# Pairing a minibinder with a strand and a helix of a GNAT acetyltransferase

A tyrosine on a strand near the N-terminus is the only aromatic residue in this site on a GNAT family acetyltransferase from Erysipelothrix. Nearby, a helix presents leucines, threonines and a serine. An 87-residue minibinder is modelled across both. All structures and binding effects here are computed predictions, not laboratory measurements.

Target: MITYKQNVDLELNDVLKLYNDAGWYAYTNNPEKLMRAIKNSMITLTAWNGNQLVGLIRAVGDQETILYIQDLLILSDRQRQGIGKTLLLTLLSLYPDVRQTVLITDNNPKLIAFYKSVPMKFIEDAQGKCFVKYRKEI

Starting binder: SDEIPDGLLIEVEEGKYKINPAALLAEGITEEEYNEHIKSLKTLFPGVKNVKDLSEKVFSEKDVEKVKKELKKEYKKIKKKKKKKKK

Folding the sequences together gives this model.
Amino acid sequence: MITYKQNVDLELNDVLKLYNDAGWYAYTNNPEKLMRAIKNSMITLTAWNGNQLVGLIRAVGDQETILYIQDLLILSDRQRQGIGKTLLLTLLSLYPDVRQTVLITDNNPKLIAFYKSVPMKFIEDAQGKCFVKYRKEI
Amino acid sequence: SDEIPDGLLIEVEEGKYKINPAALLAEGITEEEYNEHIKSLKTLFPGVKNVKDLSEKVFSEKDVEKVKKELKKEYKKIKKKKKKKKK
């Protein structure tokens, strides 16, 4: 049975296991910064198998006009069980009046199909462009 | 399956819970479809008119099993009705 929680305090080792499983080493190489980023997020929703953290979504924003979804991670052995979609749809349902909800994801057909399964679209379909600046280090 | 979706309850604070209709949407059950089936939940949460009102109610851990029991009753009715319509 998977349980879902909002804004719980997370243990470092649970976070590291989840982020390392996803191969997000740029984040886990600076664990204190990662934990501060999660703590300072506007919202985190988590999925649990007993005491095991199996999924996380987090977003930043102002609760009124902008919400940026930074992370959506599911343990690789728990994927395709609807956890990711439950986390994403729950997050969207909490902020129905936010004008702009955005994310950046890899150019990966599975991820693109996943996000198309909810009411989100490419920024180009809204006649927009996205600009990014990446730092070498997280 | 006759079991409610795992995400239908969400812990919003330690020991405090809400009903999360987004978990039903993940199963393909719309808010309109669930609105037809909240009668037994109105006895637990008097004054609730629809799923949106229901999703705003906070309840304690001691009530979780009672709420799950009523949710399961309503969920089974929805699944039975949708199965009959597909025939």

Binder D6 rests against target M1 and I2 and hydrogen-bonds to the I2 backbone. Binder I10 lies on target Y4 and K5, while E11 touches that lysine and pairs, backbone to backbone, with target Y4 and Q6. At the helix, binder N20 hydrogen-bonds to target T90, A22 meets target L89 and T90, and L25 meets target L89.

Each mutant is made from, and compared with, the best design so far. Residues belong to the binder unless marked as the target's.

## Between the target's helix and strand

What do V12Y, N20Q and A22E do? Predicted affinity falls sharply, and the binder cannot be placed reliably. A charge beside target L89, or a longer amide at target T90, may be responsible.

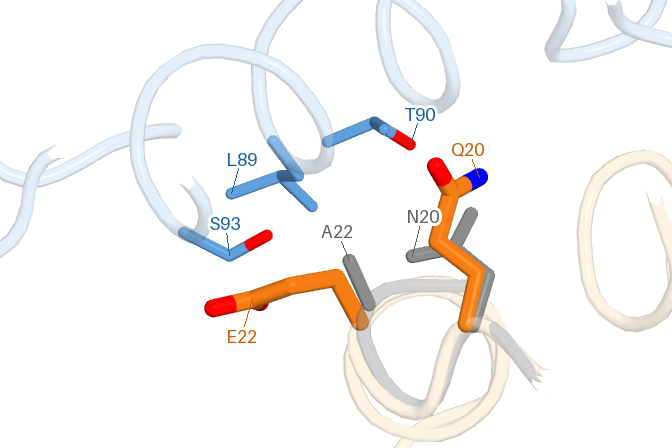
N20Q and A22E, overlaid on the earlier pose near target L89, T90 and S93, with old side chains gray, new ones orange and target residues blue. Dashes in these pictures mark polar contacts in a single prediction; only those that persist from model to model count as bonds in the text.

How about I10L, S40G and K72Q? The modelled interaction gets stronger, and all three mutations are carried forward. L10 covers target Y4 and K5 as isoleucine did, and the other two positions have no lasting contact. Leucine's shape may fit better, but the contacts do not explain the gain.

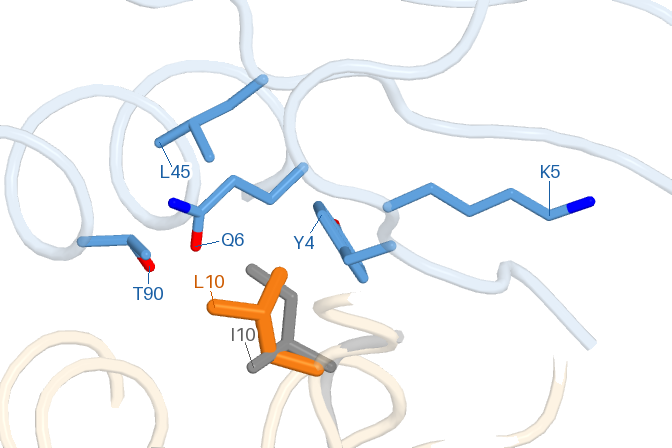
I10L beside target Y4, K5, Q6, L45 and T90.

What follows from N20S, A22V and A26D? The calculation strongly disfavors them. V22 keeps alanine's contacts and adds a backbone hydrogen bond to target S93, but the shorter S20 loses the bond to target T90. D26 has no lasting contact, and D6 releases the target's N-terminus.

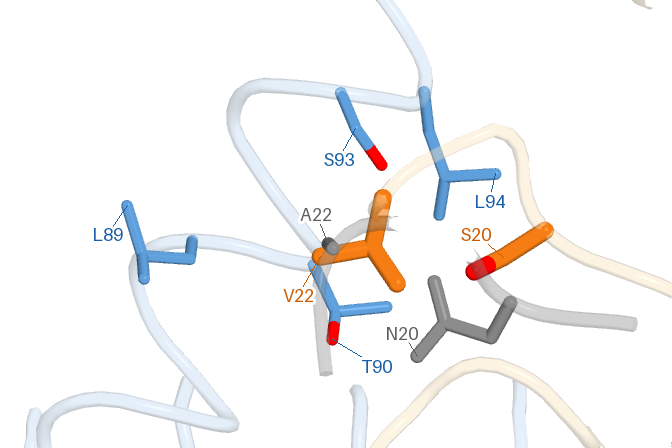
A22V and N20S beside target L89, T90, S93 and L94.

## The paired strand and the loop before it

How do G7M, E11W and V12Y fare? This mutant is far inferior by the score and has no dependable pose. G7 and V12 only graze the target, so three bulky residues around the strand pairing may be hard to accommodate.

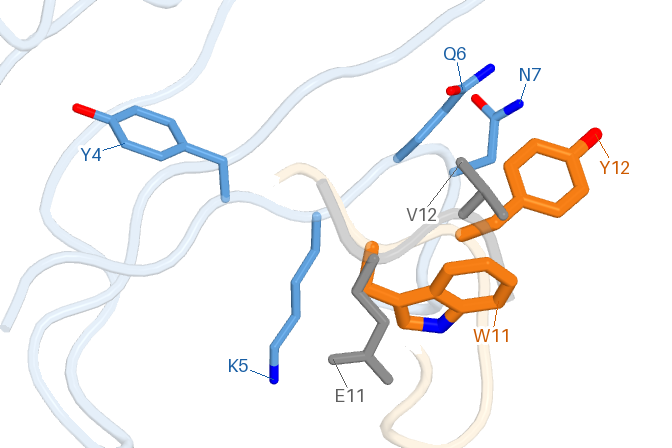
E11W and V12Y beside target Y4, K5, Q6 and N7.

What happens with D6E, E11D and A26G? Predicted affinity falls steeply. D11 preserves the strand pairing and E6 the hydrogen bond to target I2, but packing against target M1 and I2 disappears, and L25 leaves target L89. Conserving the charges is not enough here.

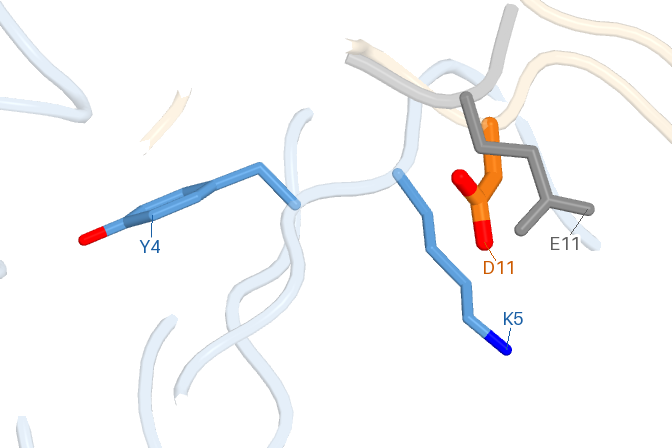
E11D beside target Y4 and K5.

Where do G7Y, E11N and N20Q lead? The modelled interaction gets much weaker. N11 still pairs with the strand, but the binder shifts, Q20 hydrogen-bonds to target S93 instead of T90, and D6 loses its hold. Y7 finds no steady partner.

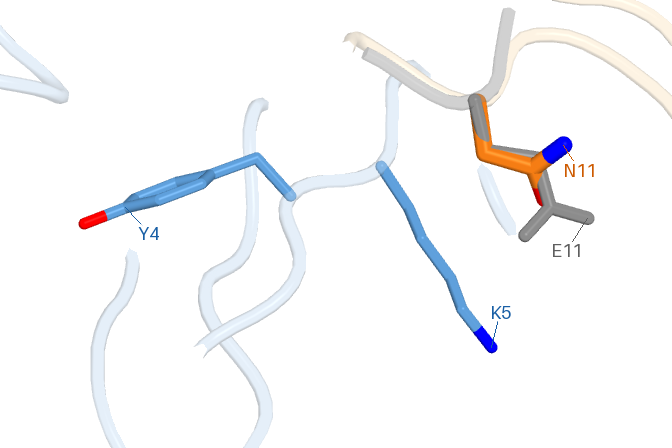
E11N beside target Y4 and K5.

And D6I, G7S and A22I? They are heavily disfavored by the calculation. In a shifted pose, S7 meets target Y4 and I22 stays on target L89 and T90. However, I6 loses the target's N-terminus, plausibly because its side chain cannot accept a hydrogen bond.

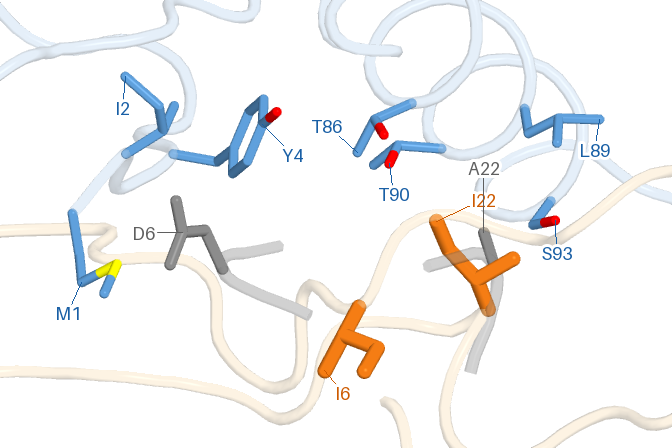
A22I and D6I with target M1, I2, Y4, T86, L89, T90 and S93.

What comes of L9T, L10Y and E11S? Predicted affinity falls a long way, and no trustworthy pose emerges. Tyrosine may be too large for leucine's place on target Y4 and K5, though three consecutive strand residues change at once.

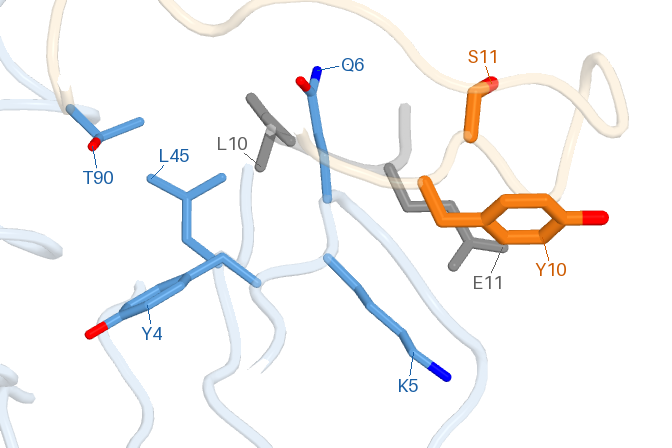
L10Y and E11S, overlaid on the earlier pose near target Y4, K5, Q6, L45 and T90.

How does a mutant with D6S, G7V and A22V compare? It is markedly inferior by the score. The binder moves, S6 lacks aspartate's contacts with target M1 and I2, and V7 makes no lasting contact. V22 retains target T90 but loses target L89.

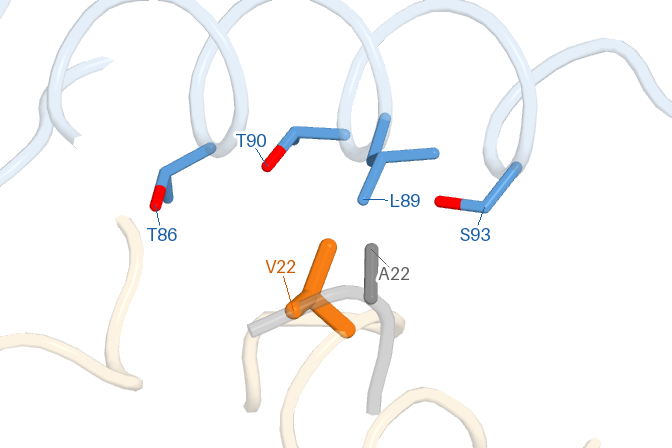
A22V beside target T86, L89, T90 and S93.

What about E11S, L25I and A26Q? The modelled interaction becomes far weaker. S11 maintains the backbone pairing, but I25 loses leucine's contact with target L89, and Q26 does not engage the helix that alanine brushed. Isoleucine's branching near the backbone may suit this helical position poorly.

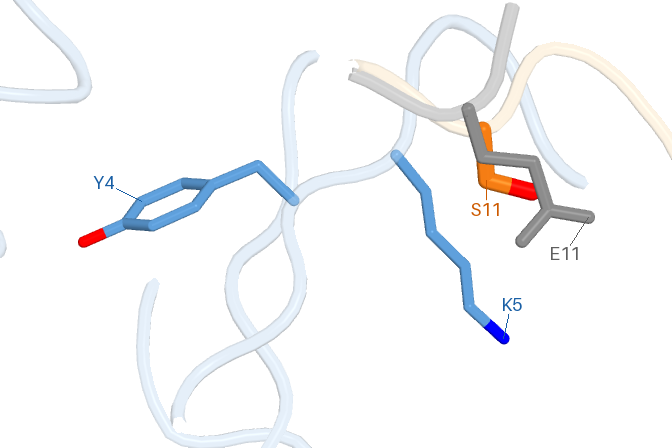
E11S beside target Y4 and K5.

What is the effect of L10H, E11W and A26Y? The calculation disfavors them by a wide margin and cannot settle on a pose. Three new rings may crowd the target's strand and helix, and histidine is a more polar partner for target Y4 than leucine.

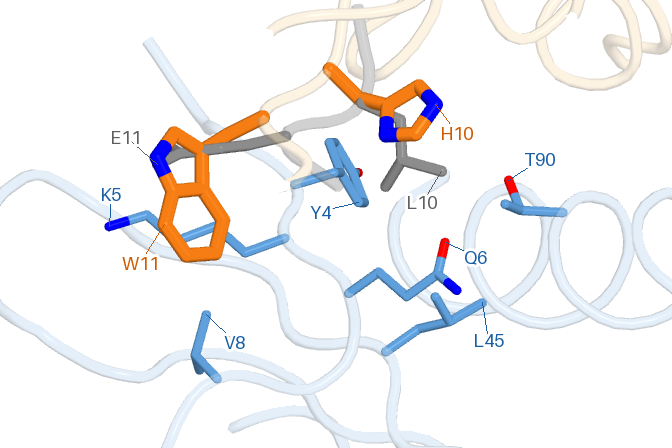
L10H and E11W, overlaid on the earlier pose near target Y4, K5, Q6, V8, L45 and T90.

How do E11I, A22D and K68L turn out? Predicted affinity falls greatly, leaving the pose uncertain. K68 only skims target M1, so likelier causes are the loss of glutamate beside target K5 or a carboxylate against the nonpolar target L89.

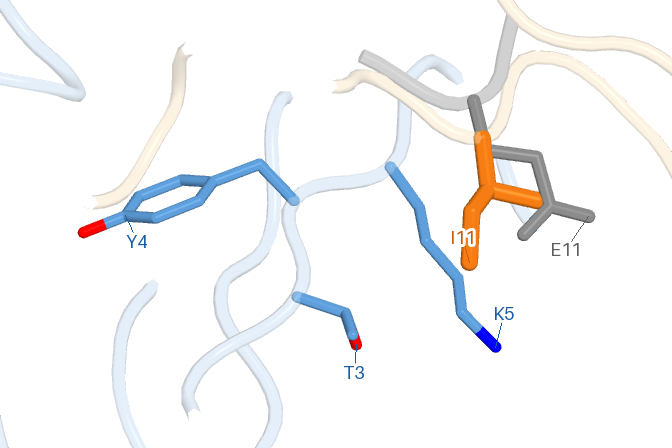
E11I, overlaid on the earlier pose near target T3, Y4 and K5.

What do G7V, E11A and K57E bring? The result is far inferior by the score, with no reliable placement. K57 has no steady contact to lose. The loop may need glycine's flexibility, and alanine offers target K5 less than glutamate does.

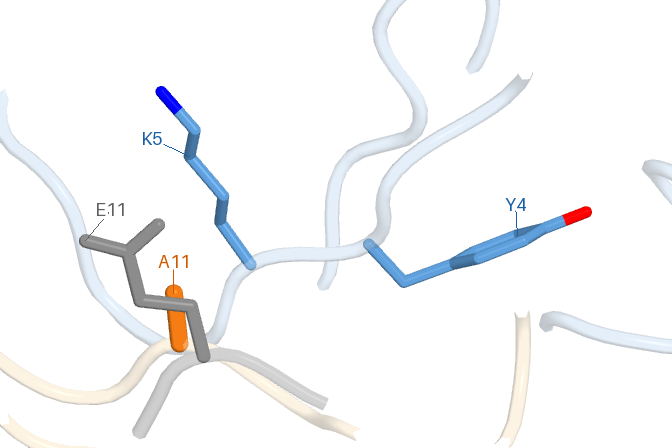
E11A beside target Y4 and K5.

What if the mutations are D6G, L9R and E11Q? The modelled interaction weakens greatly. Q11 keeps the strand pairing, and R9, like leucine, only brushes target Y4. G6 gives up target M1 and I2 and L25 slips off target L89, losses that may account for the drop.

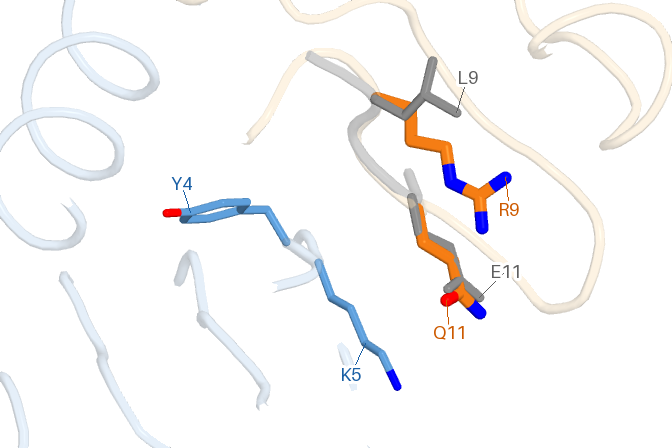
E11Q and L9R beside target Y4 and K5.

## The binder's helices and outer surface

How do A22G, K52R and K84A perform? Predicted affinity rises, and this becomes the best design so far. G22 trades packing on target L89 and T90 for a backbone hydrogen bond to target S93. R52 reaches target P96, where lysine had no steady contact, and L10 gains target L94. A84 remains unengaged. A closer approach at glycine or arginine's longer reach could each help, but neither is tested alone.

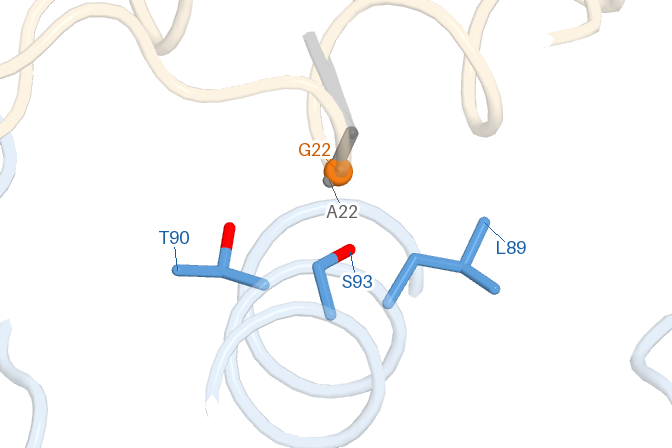
A22G beside target L89, T90 and S93.

What results from E13S, K39P and L44N? Predicted affinity is essentially unchanged, and the mutations are not kept. None of these positions holds a contact with the target before or after.

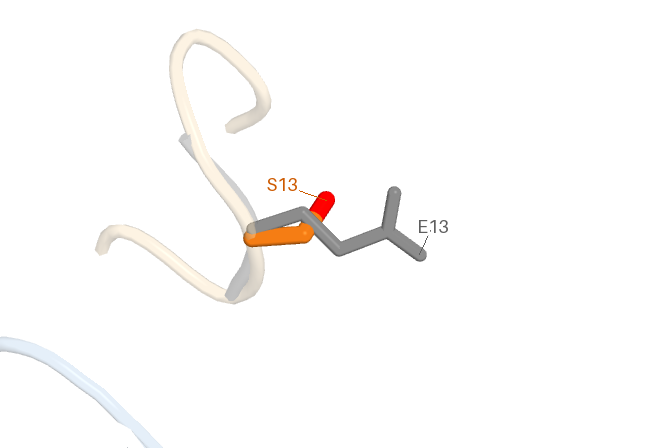
E13S, with no target residue near enough to draw.

And L24F, V58K and K83R? This mutant is strongly disfavored by the calculation. The pose moves, although none of the three steadily touches the target in either form. Direct contacts offer no explanation, but the binder's own packing may be disturbed.

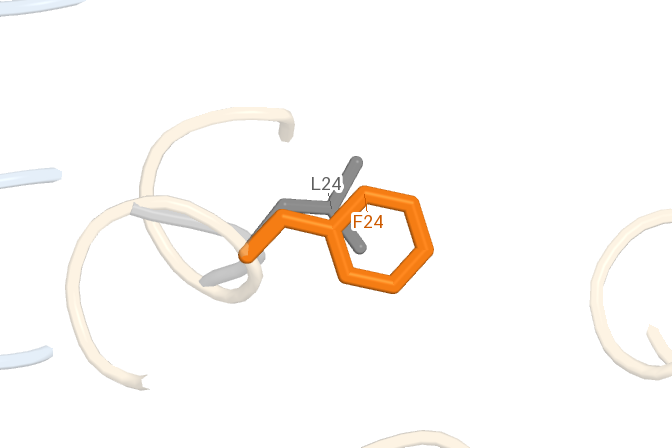
L24F, with no target residue near enough to draw.

## The whole interface

The best design overall carries I10L, A22G, S40G, K52R, K72Q and K84A. Its predicted affinity is higher than the starting binder's, and its interface is modelled with confidence.

Final binder: SDEIPDGLLLEVEEGKYKINPGALLAEGITEEEYNEHIKGLKTLFPGVKNVRDLSEKVFSEKDVEKVKKELQKEYKKIKKKKKAKKK

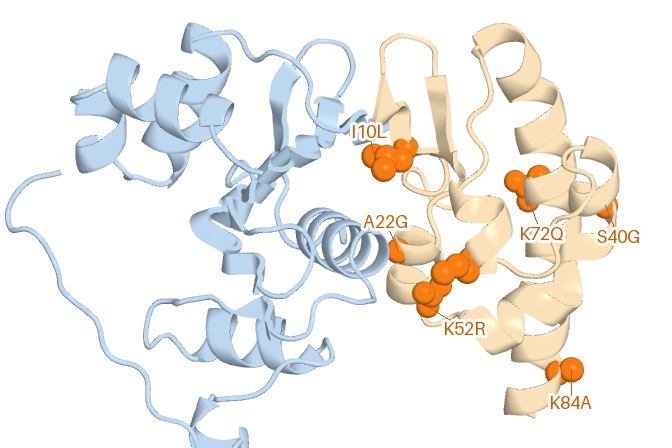
The final complex, with the target pale blue, the binder pale orange and side chains that differ from the start as orange spheres.

Because mutations come in threes, preferences at single positions are inferences. Along the target's N-terminal segment, the predictions favor aspartate at binder position 6 to hold target M1 and I2, followed by a flexible glycine. They favor leucine at 10 against target Y4, K5, Q6 and L94, and glutamate at 11 beside target K5. Backbone pairing alone is insufficient, since several disfavored mutants retain it.

Along the target's helix and the loop beyond it, the predictions favor asparagine at 20 for target T90, a tiny residue at 22, and arginine at 52 against target P96. They argue against rings at positions 10 to 12, branched or acidic side chains at 22, and assuming that a residue is safe to change because it does not touch the target.